User: The target is a regulatory protein from unclassified Caudoviricetes.

Target sequence: MPKLAVKRDTDYRLTVMIRGEMAAQEISIEKAAEYAGMARSTLYDLLKSPTSYFPQTLRLMRKLSIPVEEMRAAISYPW

Starting nanobody, numbered sequentially along the chain: QVQLVESGGGLVQAGGSLRLSCAASGRISDDYLFGWFRQAPGKEREFVAAIGWRDGITYYADSVKGRFTISRDNAKNTVYLQMNSLKPEDTAVYYCAAIDILEVRDPDANGWKYWGQGTQVTVSS

Modelled complex:
């Protein structure tokens, strides 16, 4: 349970950052898929579990100009 | 399965302030992102602000940064938009919206599943 709980919290935070930033910049799902280098259908899987698609997630977040400091904070493990 | 009702709209002079409320009912998940959008007559609906329900992380359109503040009260199932230093170009119908950030969706350009009916904000010179 602790491992799943930690991954779910990290996934939640990454998804919130991605979806919030997409909303703020008015970036469509189609454009976000392009940013991630994925098909649109696969992007939905990324949004459900960004840690399962980490290279694509990092590419997407960099294209959305999410600061490295915020990405690090989202993946921090609470002890 | 979430219903959203906006309130607090009205007529206000330029430079004034107004606070909008969005009462949410139904099944609210910690995984929801709540947002405010606005639409002026003859224009496309545009994003104003969003807040994550669990962590309270906020996002703002550039046009409202520093003037508008989104917040939420989890105990009251309510999202707020405090609008300060209002300008005539802020005149619009303001909509509250919500989306489950973990549920697989095929959102259009608006991206959001649940919408309120809107509340009119009019800023006069």
């Amino acid at each position: 349970m602790p491992k799943l709980a930690v991954k779910r919290d990290t996934d939640y935070r990454l998804t919130v950052m991605i979806r919030g930033e997409m909303a703020a910049q008015e970036i469509s799902i189609e454009k976000a898929a392009e940013y991630a280098g994925m098909a649109r259908s696969t992007l939905y899987d990324l949004l459900k579990s960004p840690t399962s698609y980490f290279p694509q997630t990092l590419r997407l977040m960099r294209k959305l100009s999410i600061p490295v400091e915020e990405m690090r904070a989202a993946i921090s493990y609470p002890w | 399965q979430v219903q959203l009702v906006e309130s607090g709209g009205g007529l206000v002079q330029a430079g004034g302030s107004l606070r909008l409320s969005c009462a949410a009912s139904g099944r609210i998940s910690d995984d929801y992102l709540f947002g405010w959008f606005r639409q002026a007559p003859g224009k496309e609906r545009e994003f104003v602000a969003a807040i994550g329900w669990r962590d309270g992380i906020t996002y703002y359109a550039d046009s409202v940064k520093g003037r508008f503040t989104i917040s939420r009260d989890n105990a009251k199932n309510t999202v707020y938009l405090q609008m300060n230093s209002l300008k005539p170009e802020d005149t619009a119908v303001y909509y509250c919206a919500a989306i489950d950030i973990l549920e697989v969706r095929d959102p259009d350009a608006n991206g959001w599943k649940y919408w309120g009916q809107g509340t009119q904000v009019t800023v006069s010179s």

Advisor: All structures and effects on binding here are computed predictions, with nothing measured in an assay.

User: Does I99E give the binder better affinity than the starting design has?

Advisor: No, predicted affinity is poorer. The binder's Ile99, in CDR3, only grazes target Arg19, and with glutamate there the complex has no reliable pose. A nearby arginine is evidently not enough to make an acid welcome. Isoleucine may help support the loop, though the contacts don't establish that. The starting design remains the incumbent.

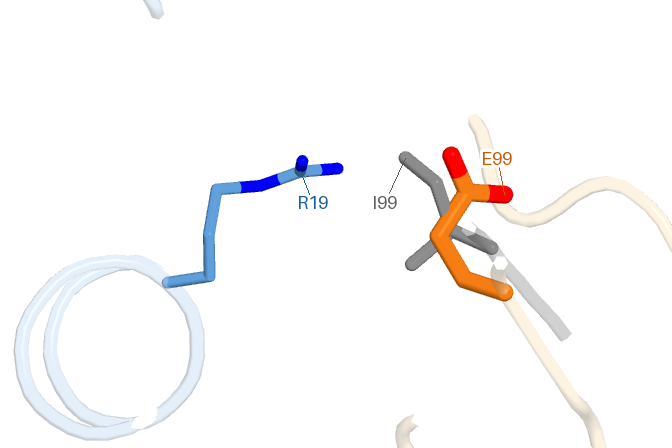
I99E beside target Arg19, with the old side chain gray, the new one orange and the target's residues blue. The close-ups each come from a single predicted structure, whose polar contacts are dashed; a bond that most other predictions lack is treated as absent in the text.

User: Is I101N/D106E likely to make the binder stickier?

Advisor: No, it is predicted to be less sticky, and neither change is kept. In the incumbent's CDR3, Ile101 rests against target Tyr12, Thr15, Val16 and Arg19, while Asp106 forms a salt bridge with target Arg40. The new design cannot be placed with confidence. Polar asparagine plausibly suits that largely nonpolar surface poorly, but its effect can't be separated from that of the longer acid at 106.

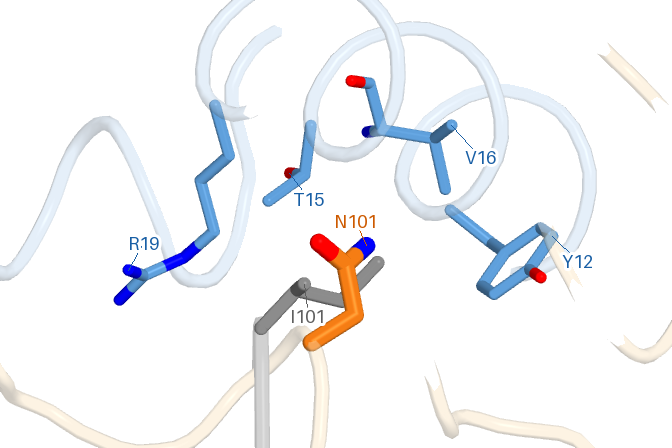
I101N with target Tyr12, Thr15, Val16 and Arg19.

User: What happens to affinity when Y59W/I101L is introduced?

Advisor: Predicted affinity rises, making this the incumbent. In CDR2, Tyr59 lies against target Val16, Gly20 and Glu21 and hydrogen-bonds to the Val16 backbone. Tryptophan gives up that bond but extends to target Ala24. Binder Leu101 keeps only target Val16 and Arg19 from isoleucine's patch, and binder Asp55 stops packing against target Tyr12. The broader ring may outweigh these losses, but this design alone can't assign credit.

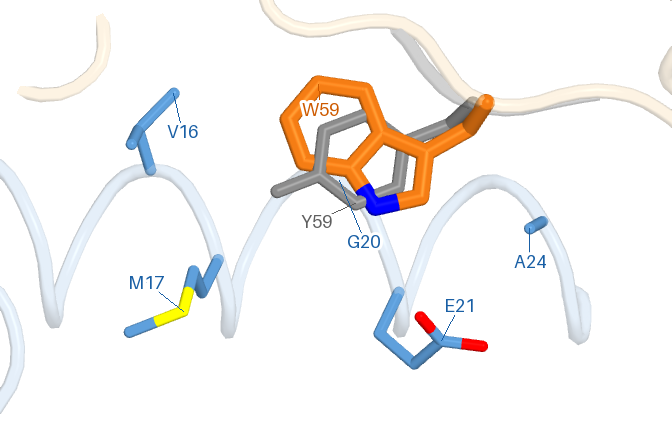
Y59W with target Val16, Met17, Gly20, Glu21 and Ala24.

User: What would you expect L101I to do to the strength of binding, if anything?

Advisor: I expect it to strengthen binding greatly. The restored Ile101 regains target Tyr12 and Thr15, keeps Val16 and Arg19, and adds a backbone hydrogen bond to Arg19. Branching close to the backbone seems to fit this helix better than leucine's shape does. This new incumbent differs from the start only by Y59W, so tryptophan earns the gain over the start.

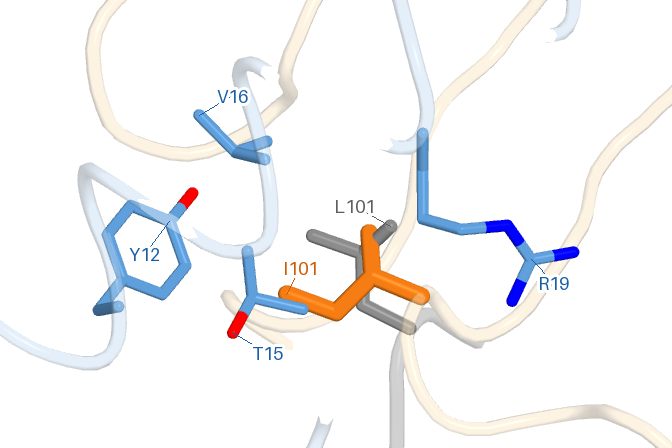
L101I with target Tyr12, Thr15, Val16 and Arg19.

User: What's the binding verdict on W59N?

Advisor: Unfavorable: much weaker predicted binding. The incumbent's Trp59 covers target Val16, Gly20, Glu21 and Ala24 and hydrogen-bonds to Glu21. Asparagine retains only a bond to Glu21. Binder Arg54 and Asp55 pick up contacts with target Tyr12, and binder Ile57 with target Val16, without making up the loss. The target's small glycine and alanine probably leave a shallow surface that needs a broad ring. Trp59 stays.

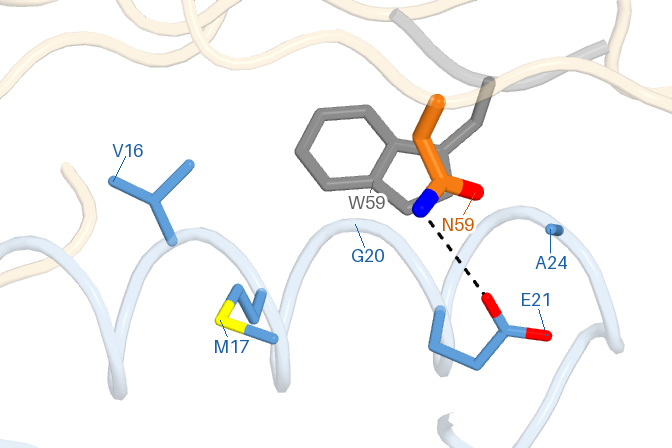
W59N with target Val16, Met17, Gly20, Glu21 and Ala24.

User: Does V104L give better affinity than the incumbent has?

Advisor: No, modelled affinity is far poorer. Val104, in CDR3, nestles against target Ile29 and Tyr44. Leucine keeps Tyr44 but trades Ile29 for target Leu47. Both side chains are hydrophobic, so the likely trouble is fit, with the longer one unable to sit where valine does. The incumbent stands.

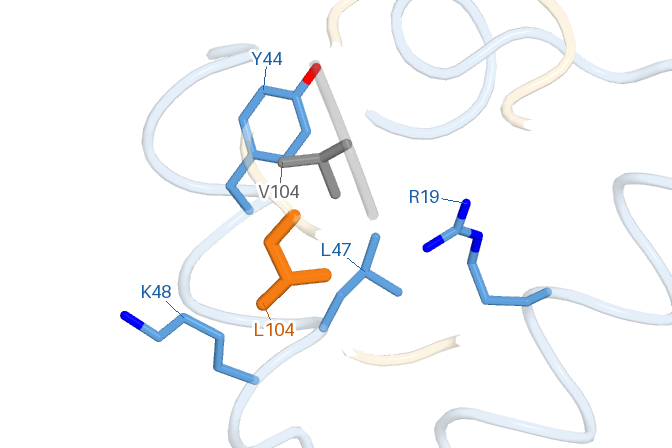
V104L with target Arg19, Tyr44, Leu47 and Lys48, the old binder laid onto the new pose.

User: Is V104I likely to make the binder stickier?

Advisor: No, it is predicted to be much less sticky. Isoleucine reaches target Tyr44, Leu47 and Lys48 but also loses Ile29, and binder Ile101 no longer packs against target Arg19. Since isoleucine shares valine's branching, the two replacements together suggest that even one extra carbon is too much here. Val104 stays.

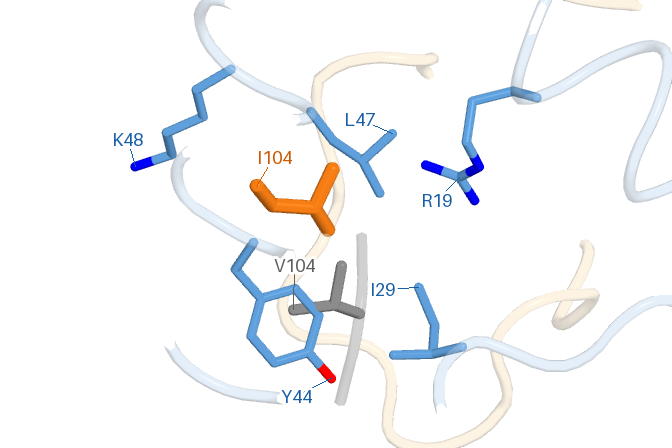
V104I with target Arg19, Ile29, Tyr44, Leu47 and Lys48.

User: What happens to affinity with D55F?

Advisor: Computed affinity falls sharply, so the change is dropped. Asp55, in CDR2, only brushes target Tyr12, whereas phenylalanine presses against both Tyr12 and Arg13. Those added contacts don't explain the decline. Aspartate often stabilizes turns, so the cost might lie in the loop's own shape.

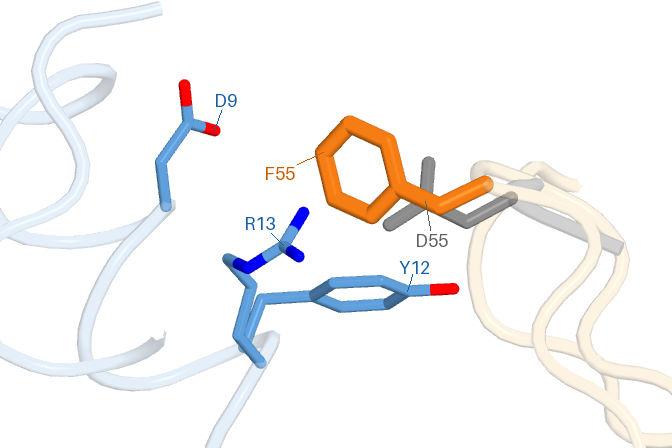
D55F with target Asp9, Tyr12 and Arg13.

User: What would you expect A109Q to do to binding?

Advisor: Probably nothing, going by the prediction. Ala109, in CDR3, skims target Ser28 and Ile29, and glutamine finds no lasting partner on the target. The position appears peripheral, with little contact to lose. The incumbent keeps alanine.

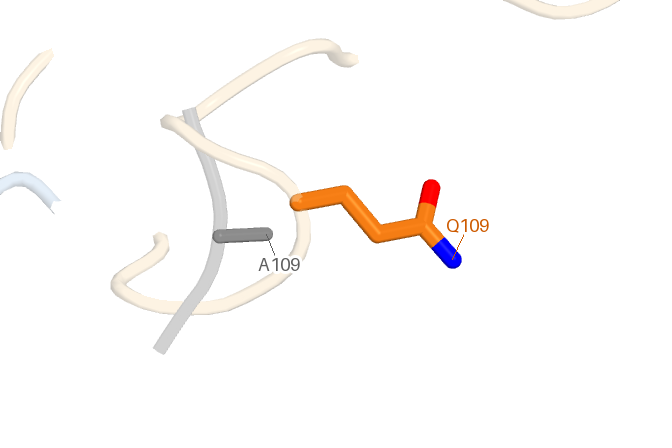
A109Q, with no target residue close enough to be drawn.

User: What's the binding verdict on W59Y/I101F?

Advisor: Unfavorable: far weaker binding is predicted, and the incumbent stands. Binder Trp59 and Ile101 together cover the target helix from Tyr12 to Ala24, and replacing both leaves no dependable pose. Tyrosine offers a smaller ring, while phenylalanine may be too bulky for isoleucine's site. The starting design forms an interface with Tyr59, which casts suspicion on Phe101 for the lost pose, though both changes may contribute to the drop.

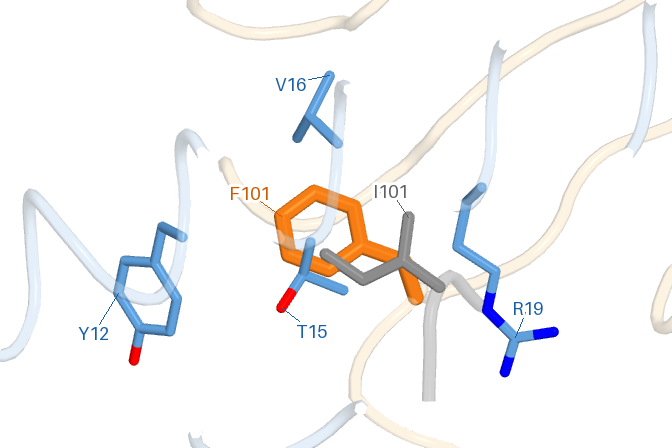
I101F with target Tyr12, Thr15, Val16 and Arg19.

User: Does E103D give better affinity than the incumbent has?

Advisor: No, predicted affinity is about equal. Glutamate and aspartate at this CDR3 position both make a backbone hydrogen bond to target Arg19. With that bond and the charge preserved, shortening the side chain seems to matter little. Glu103 is retained.

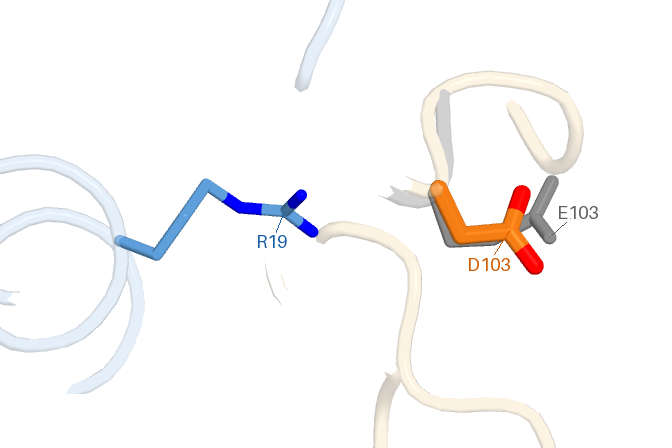
E103D with target Arg19.

User: Is D100R likely to make the binder stickier?

Advisor: No, modelled binding is essentially unchanged. Asp100, in CDR3, has only glancing contact with target Arg19, and so does its replacement. Tolerance of a charge reversal suggests that this side chain contributes little to the interface, despite being next to binder Ile101. Asp100 stays.

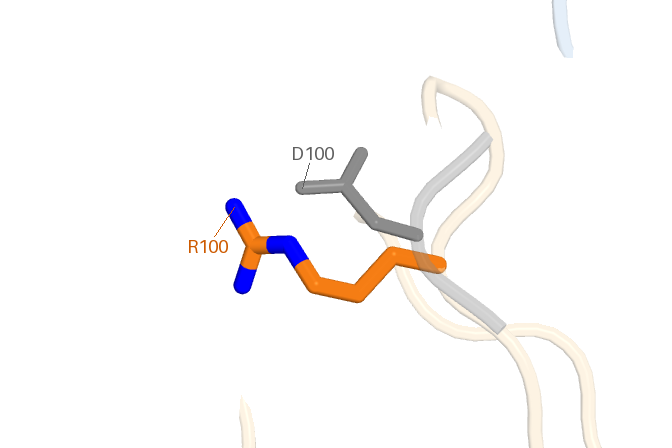
D100R, with no target residue near enough to be drawn.

User: What happens to affinity when L102P is introduced?

Advisor: Predicted affinity falls. Leu102, in CDR3, leans on target Lys48, while proline scarcely reaches Leu47 and Lys48. In CDR1, Asp30 also loses its backbone hydrogen bond to target Tyr12. Proline probably removes useful packing and may constrain the loop awkwardly. The incumbent keeps leucine.

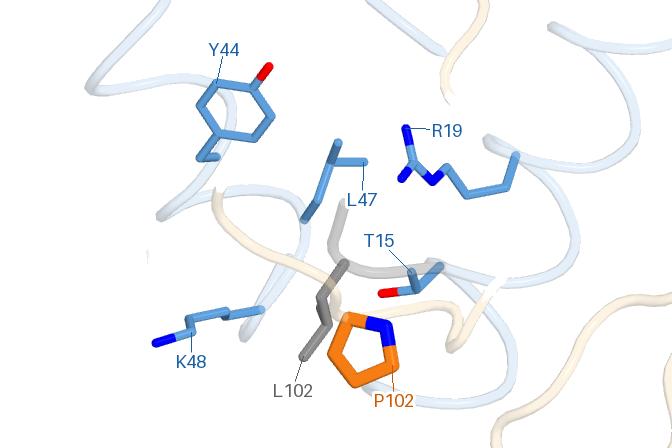
L102P with target Thr15, Arg19, Tyr44, Leu47 and Lys48.

User: What would you expect R54S to do to the strength of binding?

Advisor: I expect it to weaken binding severely. Arg54, in CDR2, forms a salt bridge with target Asp9 and lies against Tyr12. With serine, no convincing bound arrangement emerges. A short, neutral side chain presumably supplies neither the charge pairing nor the surface for the aromatic ring. Arg54 stays.

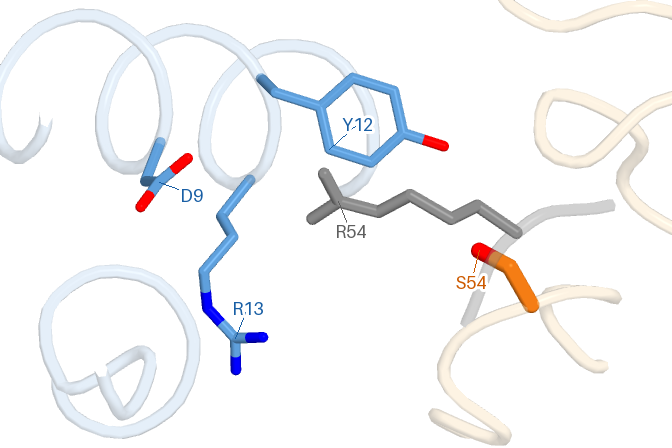
R54S with target Asp9, Tyr12 and Arg13.

User: What's the binding verdict on D108R?

Advisor: Favorable: stronger predicted binding, so it joins Y59W in the incumbent. Asp108, in CDR3, grazes target Ser28, while arginine instead lightly touches target Glu26. A positive charge near that acid may improve the electrostatics, but no salt bridge appears, and such faint contacts leave the reason uncertain.

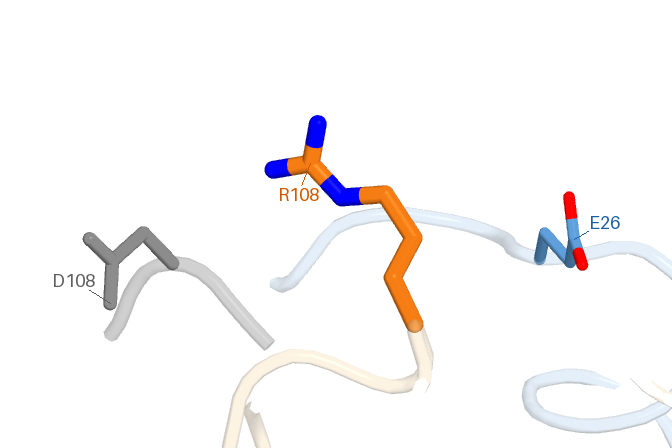
D108R with target Glu26, the old binder laid onto the new pose.

User: Does W59Y give better affinity than the incumbent has?

Advisor: No, computed affinity is far poorer, and Trp59 stays. Here it spans target Val16, Met17, Gly20, Glu21 and Ala24 and hydrogen-bonds to Glu21. Tyrosine packs against the first three and bonds to the Val16 and Met17 backbone, but gives up Glu21 and Ala24.

Other contacts shift too. Binder Asp31 gains a salt bridge with target Arg8, and binder Arg54 sits near the like charge of target Arg8 instead of Arg13. The backbone bond to target Tyr12 passes from binder Asp30 to Arg54, and binder Ile101 loses its packing against target Arg19. The new polar contacts apparently can't replace tryptophan's reach.

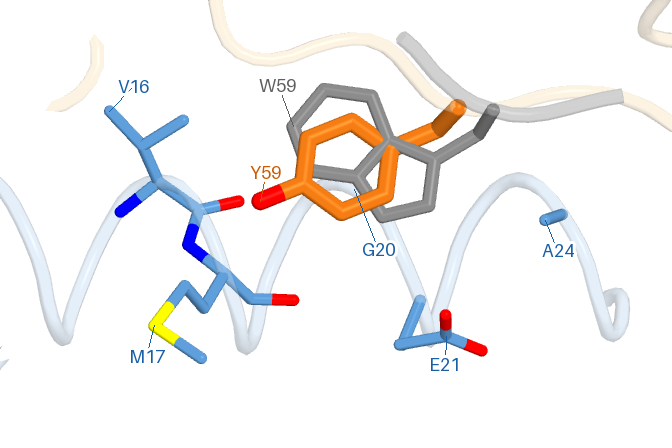
W59Y with target Val16, Met17, Gly20, Glu21 and Ala24.

User: Which design is best overall?

Advisor: It is Y59W/D108R, which has a confidently modelled interface and is predicted to bind far better than the start.

Its sequence: QVQLVESGGGLVQAGGSLRLSCAASGRISDDYLFGWFRQAPGKEREFVAAIGWRDGITWYADSVKGRFTISRDNAKNTVYLQMNSLKPEDTAVYYCAAIDILEVRDPRANGWKYWGQGTQVTVSS

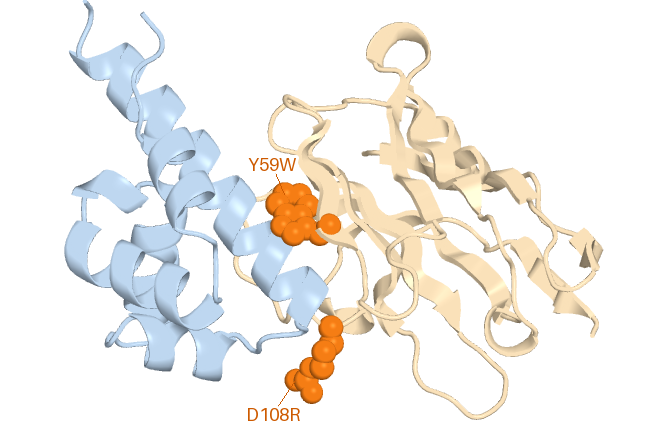
The whole final complex, with the target pale blue, the binder pale orange and the side chains changed by Y59W/D108R as orange spheres.

User: What does this target want from a binder?

Advisor: The predictions favor close coverage of the target helix from Asp9 to Ala24. On the binder, that means tryptophan at 59 over target Gly20 and Ala24, isoleucine at 101 against target Tyr12, Thr15, Val16 and Arg19, and arginine at 54 to pair with target Asp9. Beside that helix, they favor compact valine at 104 against target Ile29 and Tyr44, leucine over proline at 102, and arginine over aspartate at 108. Binder Asp30, Leu33, Phe47 and Pro107 also make contacts, but their preferences are untested, and the changes tried at 100, 103 and 109 make little difference.

The predictions argue against smaller side chains at 54 or 59, larger ones at 104, glutamate at 99, phenylalanine at 55, and even the close substitute leucine at 101. Matching the target's shape appears to matter more than adding hydrophobic bulk or hydrogen bonds.